An aspartate that follows a pair of glycines marks an acidic loop on the target, a DUF2190 domain-containing protein from Stappiaceae. The binder is a nanobody (VHH) of 114 residues. All structures and binding outcomes described here are computed, not measured in the laboratory.

Target sequence, which may be one domain of the protein: MMPLIKSYPVGAAGLKGKHIAKVSGGAVETATAATDTTLGLIAGFDADAGQMGDVILSGIGPVVAGGDIDFGDKLMADAQGRAVKLVPVPGSTVAIVGTALRDAAEGDIFDMHVSLSLLSTPA

Starting nanobody: QVQLVESGGGLVQAEGSLRLSCLVSGDLFEYFSKGWYRQAPGKQREFVARISDRGRIYYADSVRGRFTISKDNSKKTLYLQMGSLQPEDTAVYYCRLTNYNDYWGQGTQVTVSS

Modelled complex:
Amino acid sequence: MMPLIKSYPVGAAGLKGKHIAKVSGGAVETATAATDTTLGLIAGFDADAGQMGDVILSGIGPVVAGGDIDFGDKLMADAQGRAVKLVPVPGSTVAIVGTALRDAAEGDIFDMHVSLSLLSTPA
Amino acid sequence: QVQLVESGGGLVQAEGSLRLSCLVSGDLFEYFSKGWYRQAPGKQREFVARISDRGRIYYADSVRGRFTISKDNSKKTLYLQMGSLQPEDTAVYYCRLTNYNDYWGQGTQVTVSS
């Protein structure tokens, strides 16, 4: 499967490869929260502010795990833009960025299927 | 706020046993990965044992076969049964919960005398 990849201007916080991308003021940056407006998975290499960065918008790509991941878990961003298992956050709408394609532990690089959606949880 | 309170530390002779407990306030206990870390004087904090929310268990090589991690969801308590203790197990032991955030306890001292 070939992923859909598009390039975007990189915002002040930069892009870390294999981390989750957020929208920031018409540009893209590494996500810092599950409530960020996510765009997809940052492809390839790190990119600095003022460069163009590649984002996987759909398809399969590698991501860094922020914690324990089970095959089939829905994924959300942590404070470093890593993928963690989806957990309801009371009173919040969180961005689901995709589905894990294998088990992983914190720090592992694993494949995920990028499929963007939302989960809203009542307070 | 989430609070993690360790207990059960103390002084024990080599080859002895201790059981550590970590009581977690709040509703995060079931959803978060739960673990024990330790820090000996002058050393970096190191991984000891972890149990995922689905019950997968991980141990550091140095404690495998001697320590057993377990949890009780109804009591929101994480346990570490430590057996065959050696002086090199002397450290402050910390409870950790992690997912989109990291939460750490204040630690409990374990001292193993020869």

Numbering runs sequentially along each chain, not by an antibody scheme. The aspartate is the target's Asp68, and Asp70 and Glu106 add further negative charge in loops. The site also includes Lys85 on a strand and a nonpolar patch formed by Met76, Val84, Val87 and Val89. Every change is made in the nanobody, and each mutant is compared with the parent sequence, meaning the best design up to that point.

## Mutant 1

The changes are serine 33 to aspartate, aspartate 53 to tyrosine and asparagine 99 to aspartate; relative to the parent sequence, predicted binding deteriorates. In the parent, Ser33 in CDR1 hydrogen-bonds to the target's Asp68, Asp53 in CDR2 forms a salt bridge with Lys85, and Asn99 in CDR3 lies against Val84 and Val87. The mutant has no reliable docked structure. New carboxylates beside an acid and a nonpolar patch may be unfavorable, but the individual effects cannot be separated.

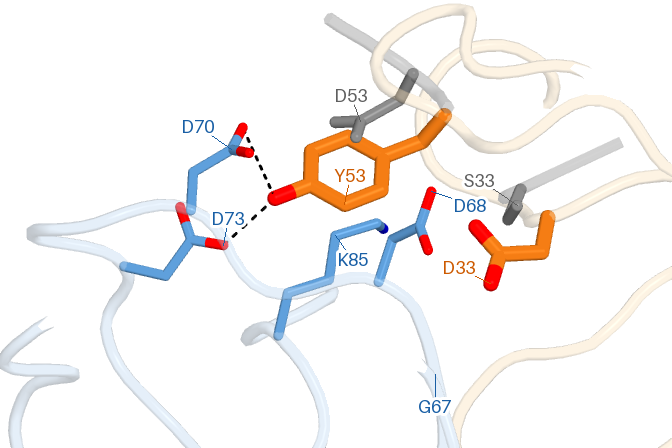
Aspartate 53 to tyrosine and serine 33 to aspartate near the target's Asp68, Asp70 and Lys85, with old side chains gray, new ones orange and target residues blue. These views use one predicted model apiece and draw its polar contacts as dashes; some don't hold up in repeat predictions, and the text doesn't count them.

## Mutant 2

With arginine 96 changed to asparagine, the nanobody is expected to bind less readily. Arg96 in CDR3 forms a salt bridge with the target's Glu106, which a short, neutral amide cannot reproduce. The mutant cannot be placed with confidence, suggesting that this charge pair helps position the loop.

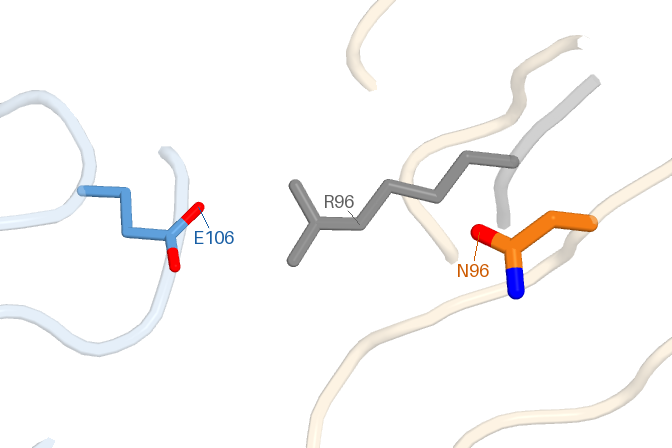
Arginine 96 to asparagine, shown with the target's Glu106.

## Mutant 3

Changing serine 33 to tyrosine makes the nanobody stick less tightly in the prediction. A bulky ring replaces the small side chain that hydrogen-bonds to the target's Asp68. The resulting complex is too uncertain to show how the ring sits, so the contacts do not explain the loss.

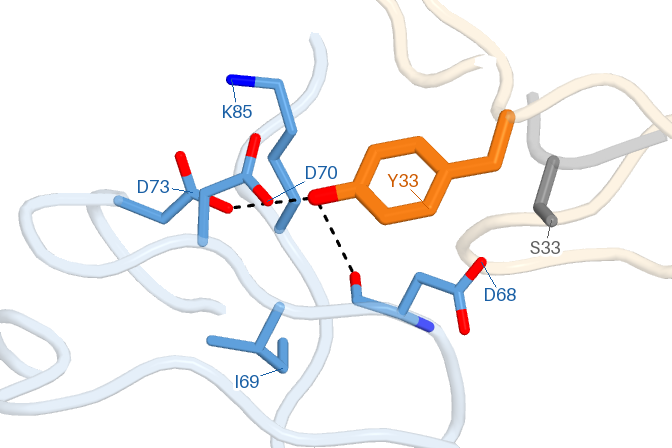
Serine 33 to tyrosine, shown with the target's Asp68, Ile69, Asp70 and Lys85.

## Mutant 4

For tyrosine 100 to lysine, computed binding falls below that of the parent sequence. Tyr100 in CDR3 rests on the target's Met76, Val87 and Val89. No dependable binding mode emerges with lysine, whose flexible, charged side chain is probably a poor substitute for a broad ring on this nonpolar surface.

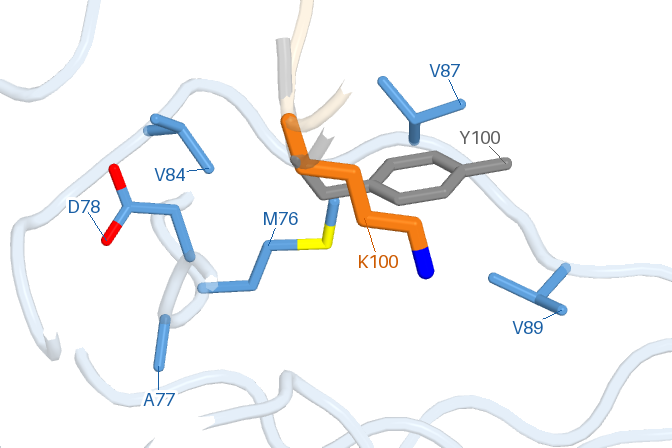
Tyrosine 100 to lysine, shown with the target's Met76, Val84, Val87 and Val89.

## Mutant 5

With serine 33 changed to glutamate, the nanobody is predicted to engage the target less readily. The hydroxyl that bonds to the target's Asp68 gives way to a carboxylate, and the docking becomes uncertain. Repulsion between the acids is a plausible cause, consistent with the aspartate in mutant 1.

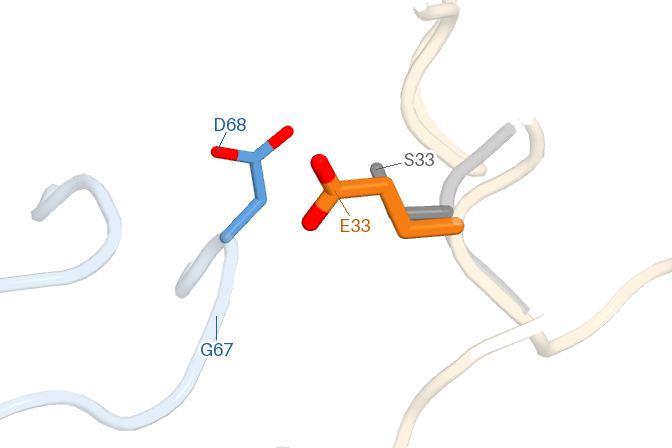
Serine 33 to glutamate, shown with the target's Gly67 and Asp68.

## Mutant 6

Changing threonine 98 to tryptophan makes the modelled complex much tighter. Thr98 in CDR3 has no stable contact with the target, whereas Trp98 hydrogen-bonds to Glu106. The nanobody's Tyr31 also gains contact with the target's Pro88. The indole appears to offer a hydrogen-bond donor with reach that threonine lacks. This mutant becomes the parent sequence.

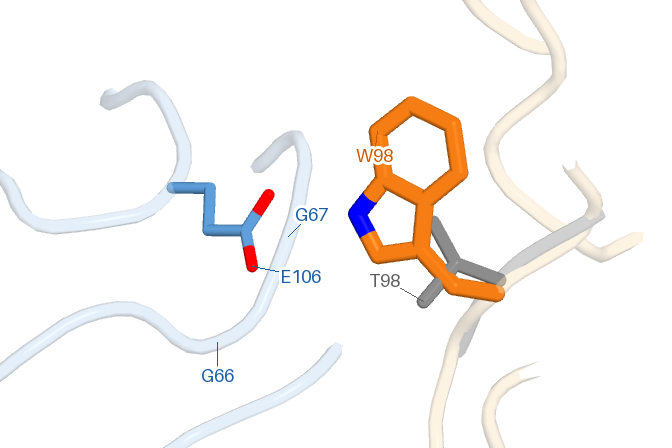
Threonine 98 to tryptophan, shown with the target's Gly66, Gly67 and Glu106.

## Mutant 7

For tryptophan 98 to asparagine, predicted binding remains about level with the parent sequence. Asn98 gives up the hydrogen bond to the target's Glu106 and makes one to the backbone of Gly66. This suggests that a polar link to the target matters more here than aromatic bulk. Trp98 is retained.

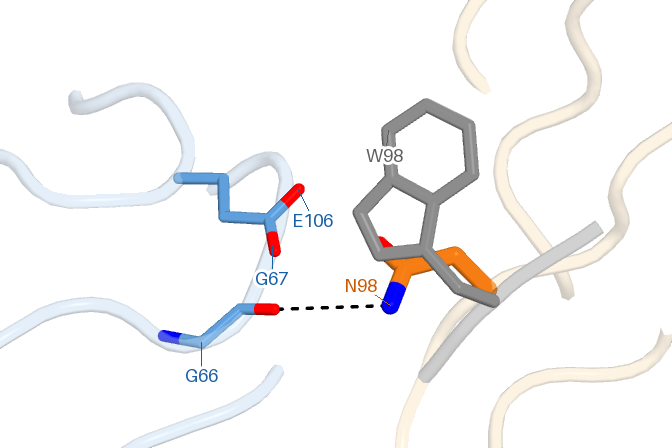
Tryptophan 98 to asparagine, shown with the target's Gly66, Gly67 and Glu106.

## Mutant 8

With arginine 54 changed to tyrosine, the nanobody is expected to bind far less readily. Arg54 in CDR2 lies against the target's Asp70 and forms salt bridges with it and Asp73. The neutral replacement leaves no trustworthy complex. Pairing with these acids apparently outweighs the cost of arginine's proximity to the target's Lys85.

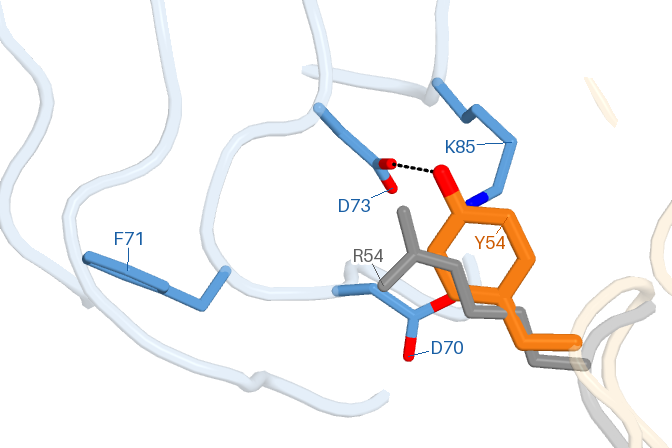
Arginine 54 to tyrosine, shown with the target's Asp70, Asp73 and Lys85.

## Mutant 9

Changing arginine 50 to serine, tyrosine 58 to arginine and tyrosine 100 to asparagine loosens the predicted association. In CDR2, Ser50 keeps only a hydrogen bond to the target's Asp68, where Arg50 packs and forms a salt bridge. Arg58 exchanges a marginal contact with Asp68 for packing on Ala105. Asn100 still touches Met76 but loses Val87 and Val89.

Elsewhere, the nanobody's Ser33 and Ser52 lose their contacts with Asp68, while Phe32, Ser52 and Arg54 gain contacts with the target's Val87, Asp70 and Phe71 backbone, respectively. These gains seem not to offset the losses, although no single change can be blamed.

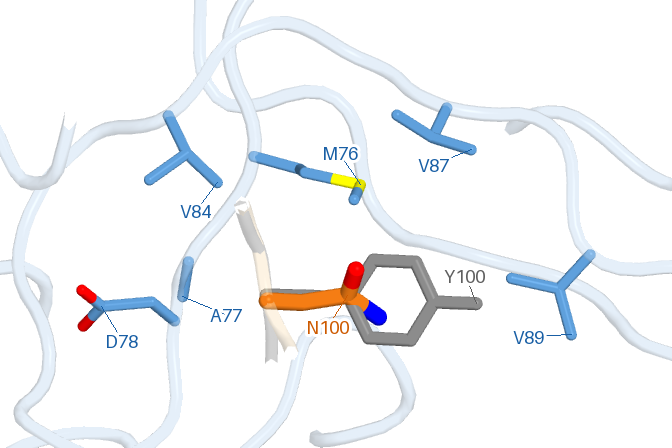
Tyrosine 100 to asparagine, shown with the target's Met76, Val84, Val87 and Val89.

## Mutant 10

For asparagine 99 to isoleucine, computed binding deteriorates sharply. Asn99 packs against the target's Val84 and Val87 while hydrogen-bonding to the Lys85 backbone. Isoleucine might seem suited to the valines, but it yields no convincing placement. Its branched side chain may fit poorly, and it cannot supply the amide's hydrogen bonding.

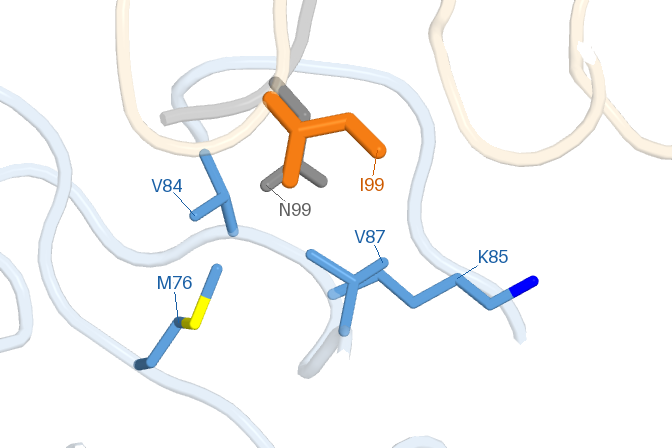
Asparagine 99 to isoleucine, shown with the target's Val84, Lys85 and Val87.

## Mutant 11

With aspartate 53 changed to tyrosine, the nanobody is predicted to bind much as before. Tyr53 loses the salt bridge with the target's Lys85 but still packs against that residue. It also hydrogen-bonds to Asp73 and removes a negative charge from beside Asp70. These effects may roughly cancel, which points to the other changes as the likelier problem in mutant 1. Asp53 is retained.

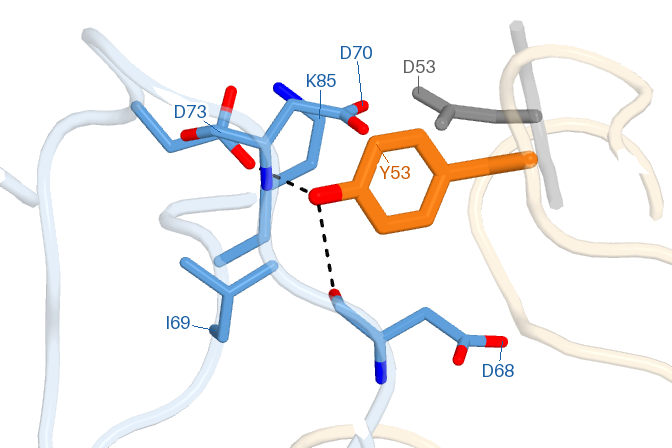
Aspartate 53 to tyrosine, shown with the target's Asp70, Asp73 and Lys85.

## Mutant 12

Changing serine 33 to asparagine, arginine 96 to asparagine and asparagine 99 to glycine makes the modelled association far weaker. In the parent, these positions contact the target's Asp68, Glu106 and the Val84 to Val87 stretch, respectively. The mutant has no well-defined docking. Asn96 is already unfavorable alone in mutant 2, and glycine removes the side chain that meets the valines, but the share of each change is unknown.

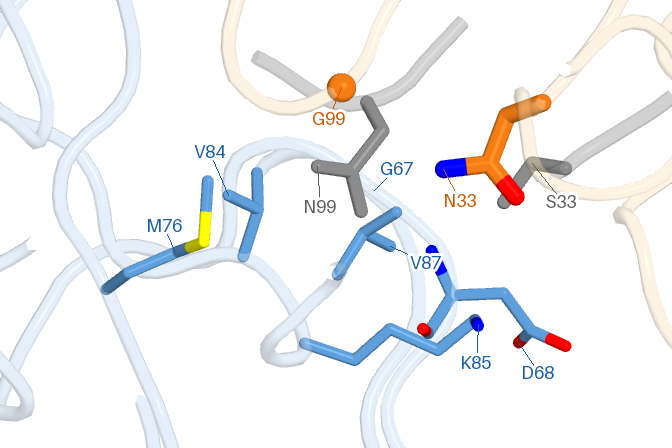
Asparagine 99 to glycine and serine 33 to asparagine, shown with the target's Asp68, Val84, Lys85 and Val87.

## Mutant 13

For serine 33 to tyrosine, now in a parent sequence carrying Trp98, predicted binding improves. Where serine only hydrogen-bonds to the target's Asp68, Tyr33 packs on Gly67, Asp68 and Val84 and bonds to the backbones of Asp68 and Lys85. It thus spans the acidic loop and the strand. Trp98 gains a hydrogen bond to the target's Gly66 backbone, although Arg96 comes close to the like-charged Arg82 of the target.

The same change is unfavorable in mutant 3, which differs only at position 98. Trp98 may steady an arrangement in which the ring fits. This mutant becomes the parent sequence.

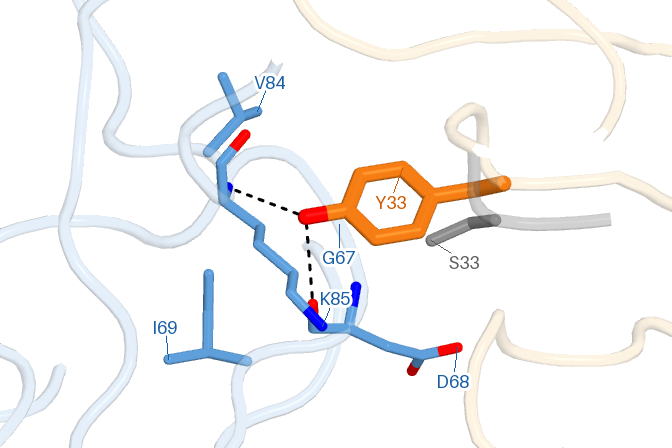
Serine 33 to tyrosine, shown with the target's Gly67, Asp68, Val84 and Lys85.

## Mutant 14

With tyrosine 31 changed to aspartate, serine 52 to threonine and isoleucine 57 to threonine, the nanobody is expected to bind more readily. Asp31 in CDR1 keeps the contact with the target's Val87. In CDR2, Thr52 only grazes Asp68, against which serine packs, and position 57 makes no lasting contact before or after.

Tyr33 gains packing on the target's Lys85. Asp53 loses its own packing there but no longer sits close to the like-charged Asp70, and Arg54 stops packing on Asp70. These small shifts do not clearly explain the gain or assign it to one change. All three changes enter the parent sequence.

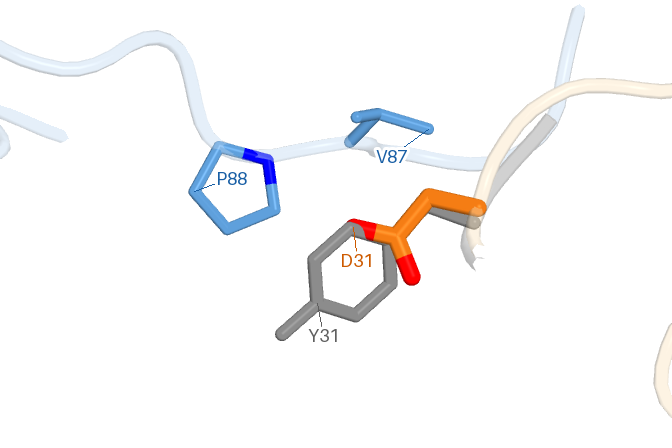
Tyrosine 31 to aspartate, shown with the target's Val87 and Pro88.

## Mutant 15

Changing aspartate 31 to serine, phenylalanine 32 to methionine and arginine 96 to phenylalanine makes the nanobody stick far less tightly in the prediction. In the parent, Asp31 and Phe32 both touch the target's Val87, and Arg96 pairs with Glu106. The mutant's position on the target is unresolved. Losing that salt bridge is a likely contributor, given mutant 2, though the CDR1 changes may also matter.

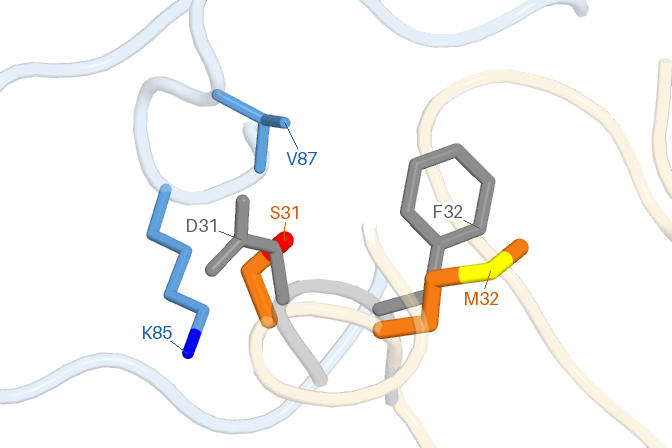
Aspartate 31 to serine and phenylalanine 32 to methionine, overlaid on the parent's pose with the target's Lys85 and Val87.

## Mutant 16

For asparagine 101 to alanine, computed binding is essentially unchanged. Neither side chain at this CDR3 position holds a contact with the target, which probably accounts for the tolerance. The neighboring Tyr100 loses contact with the target's Ala34 at no evident cost. Asn101 is retained.

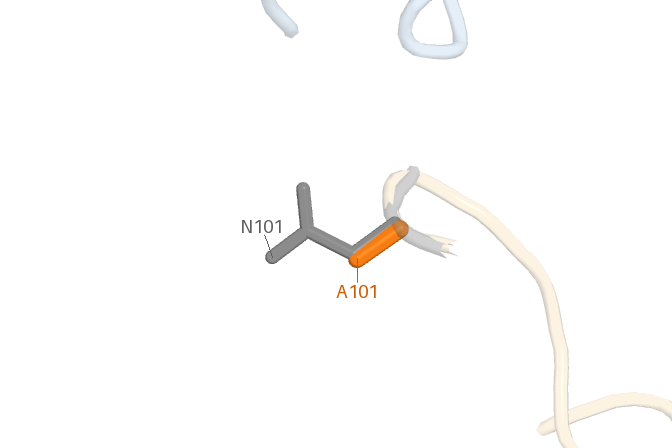
Asparagine 101 to alanine, with no target residue close enough to be drawn.

## Mutant 17

With tyrosine 58 changed to valine, arginine 96 to aspartate and tyrosine 100 to valine, the nanobody is predicted to bind far less readily. Tyr58 only brushes the target's Asp68, but Arg96 pairs with Glu106 and Tyr100 covers Ala34, Met76, Val87 and Val89. No reliable complex is obtained. Asp96 would put an acid opposite Glu106 and Val100 would cover less of the nonpolar patch, so either or both could be responsible.

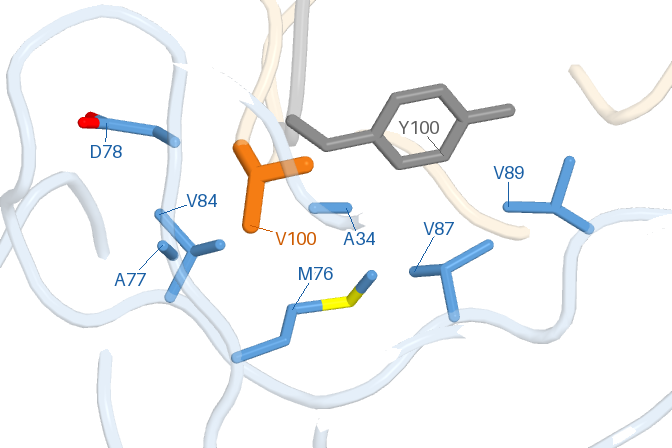
Tyrosine 100 to valine, overlaid on the parent's pose with the target's Ala34, Met76, Val87 and Val89.

## Final design and site preferences

The best design is mutant 14, which has a confidently modelled interface and is predicted to bind far better than the starting nanobody. It carries tyrosine 31 to aspartate, serine 33 to tyrosine, serine 52 to threonine, isoleucine 57 to threonine and threonine 98 to tryptophan.

Final sequence: QVQLVESGGGLVQAEGSLRLSCLVSGDLFEDFYKGWYRQAPGKQREFVARITDRGRTYYADSVRGRFTISKDNSKKTLYLQMGSLQPEDTAVYYCRLWNYNDYWGQGTQVTVSS

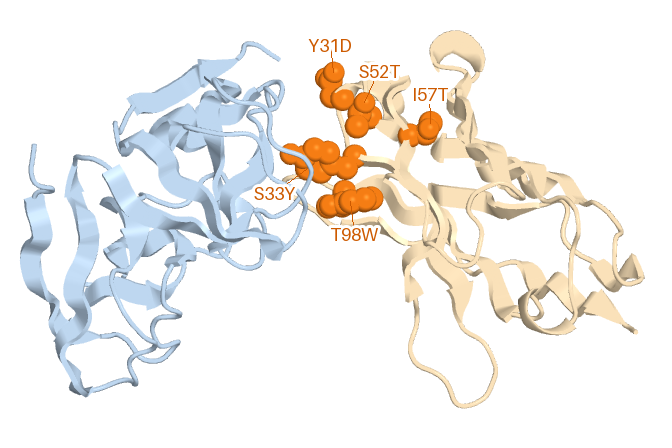
The final complex, with the target pale blue, the nanobody pale orange and the side chains that differ from the start as orange spheres.

The predictions favor positive charges opposite the target's acids: Arg50 at Asp68, Arg54 at Asp70 and Arg96 at Glu106. Single changes support the last two, whereas Arg50 is replaced only in combination. At position 98 they favor a side chain that hydrogen-bonds to the target's Gly66 or Glu106, with tryptophan and asparagine performing similarly. With Trp98 present, Tyr33 is preferred for bridging the Asp68 loop and the strand at Val84 and Lys85.

On the nonpolar patch, the predictions favor the ring of Tyr100 over Met76, Val87 and Val89, beside an Asn99 that combines packing with a bond to the Lys85 backbone. The nanobody's Asp31 and Phe32 add contact with Val87. Position 53 accepts aspartate or tyrosine, and position 101 accepts asparagine or alanine. The changes to avoid, on these computed results, are an acid at position 33, loss of Arg54 or Arg96, isoleucine at position 99 and lysine at position 100.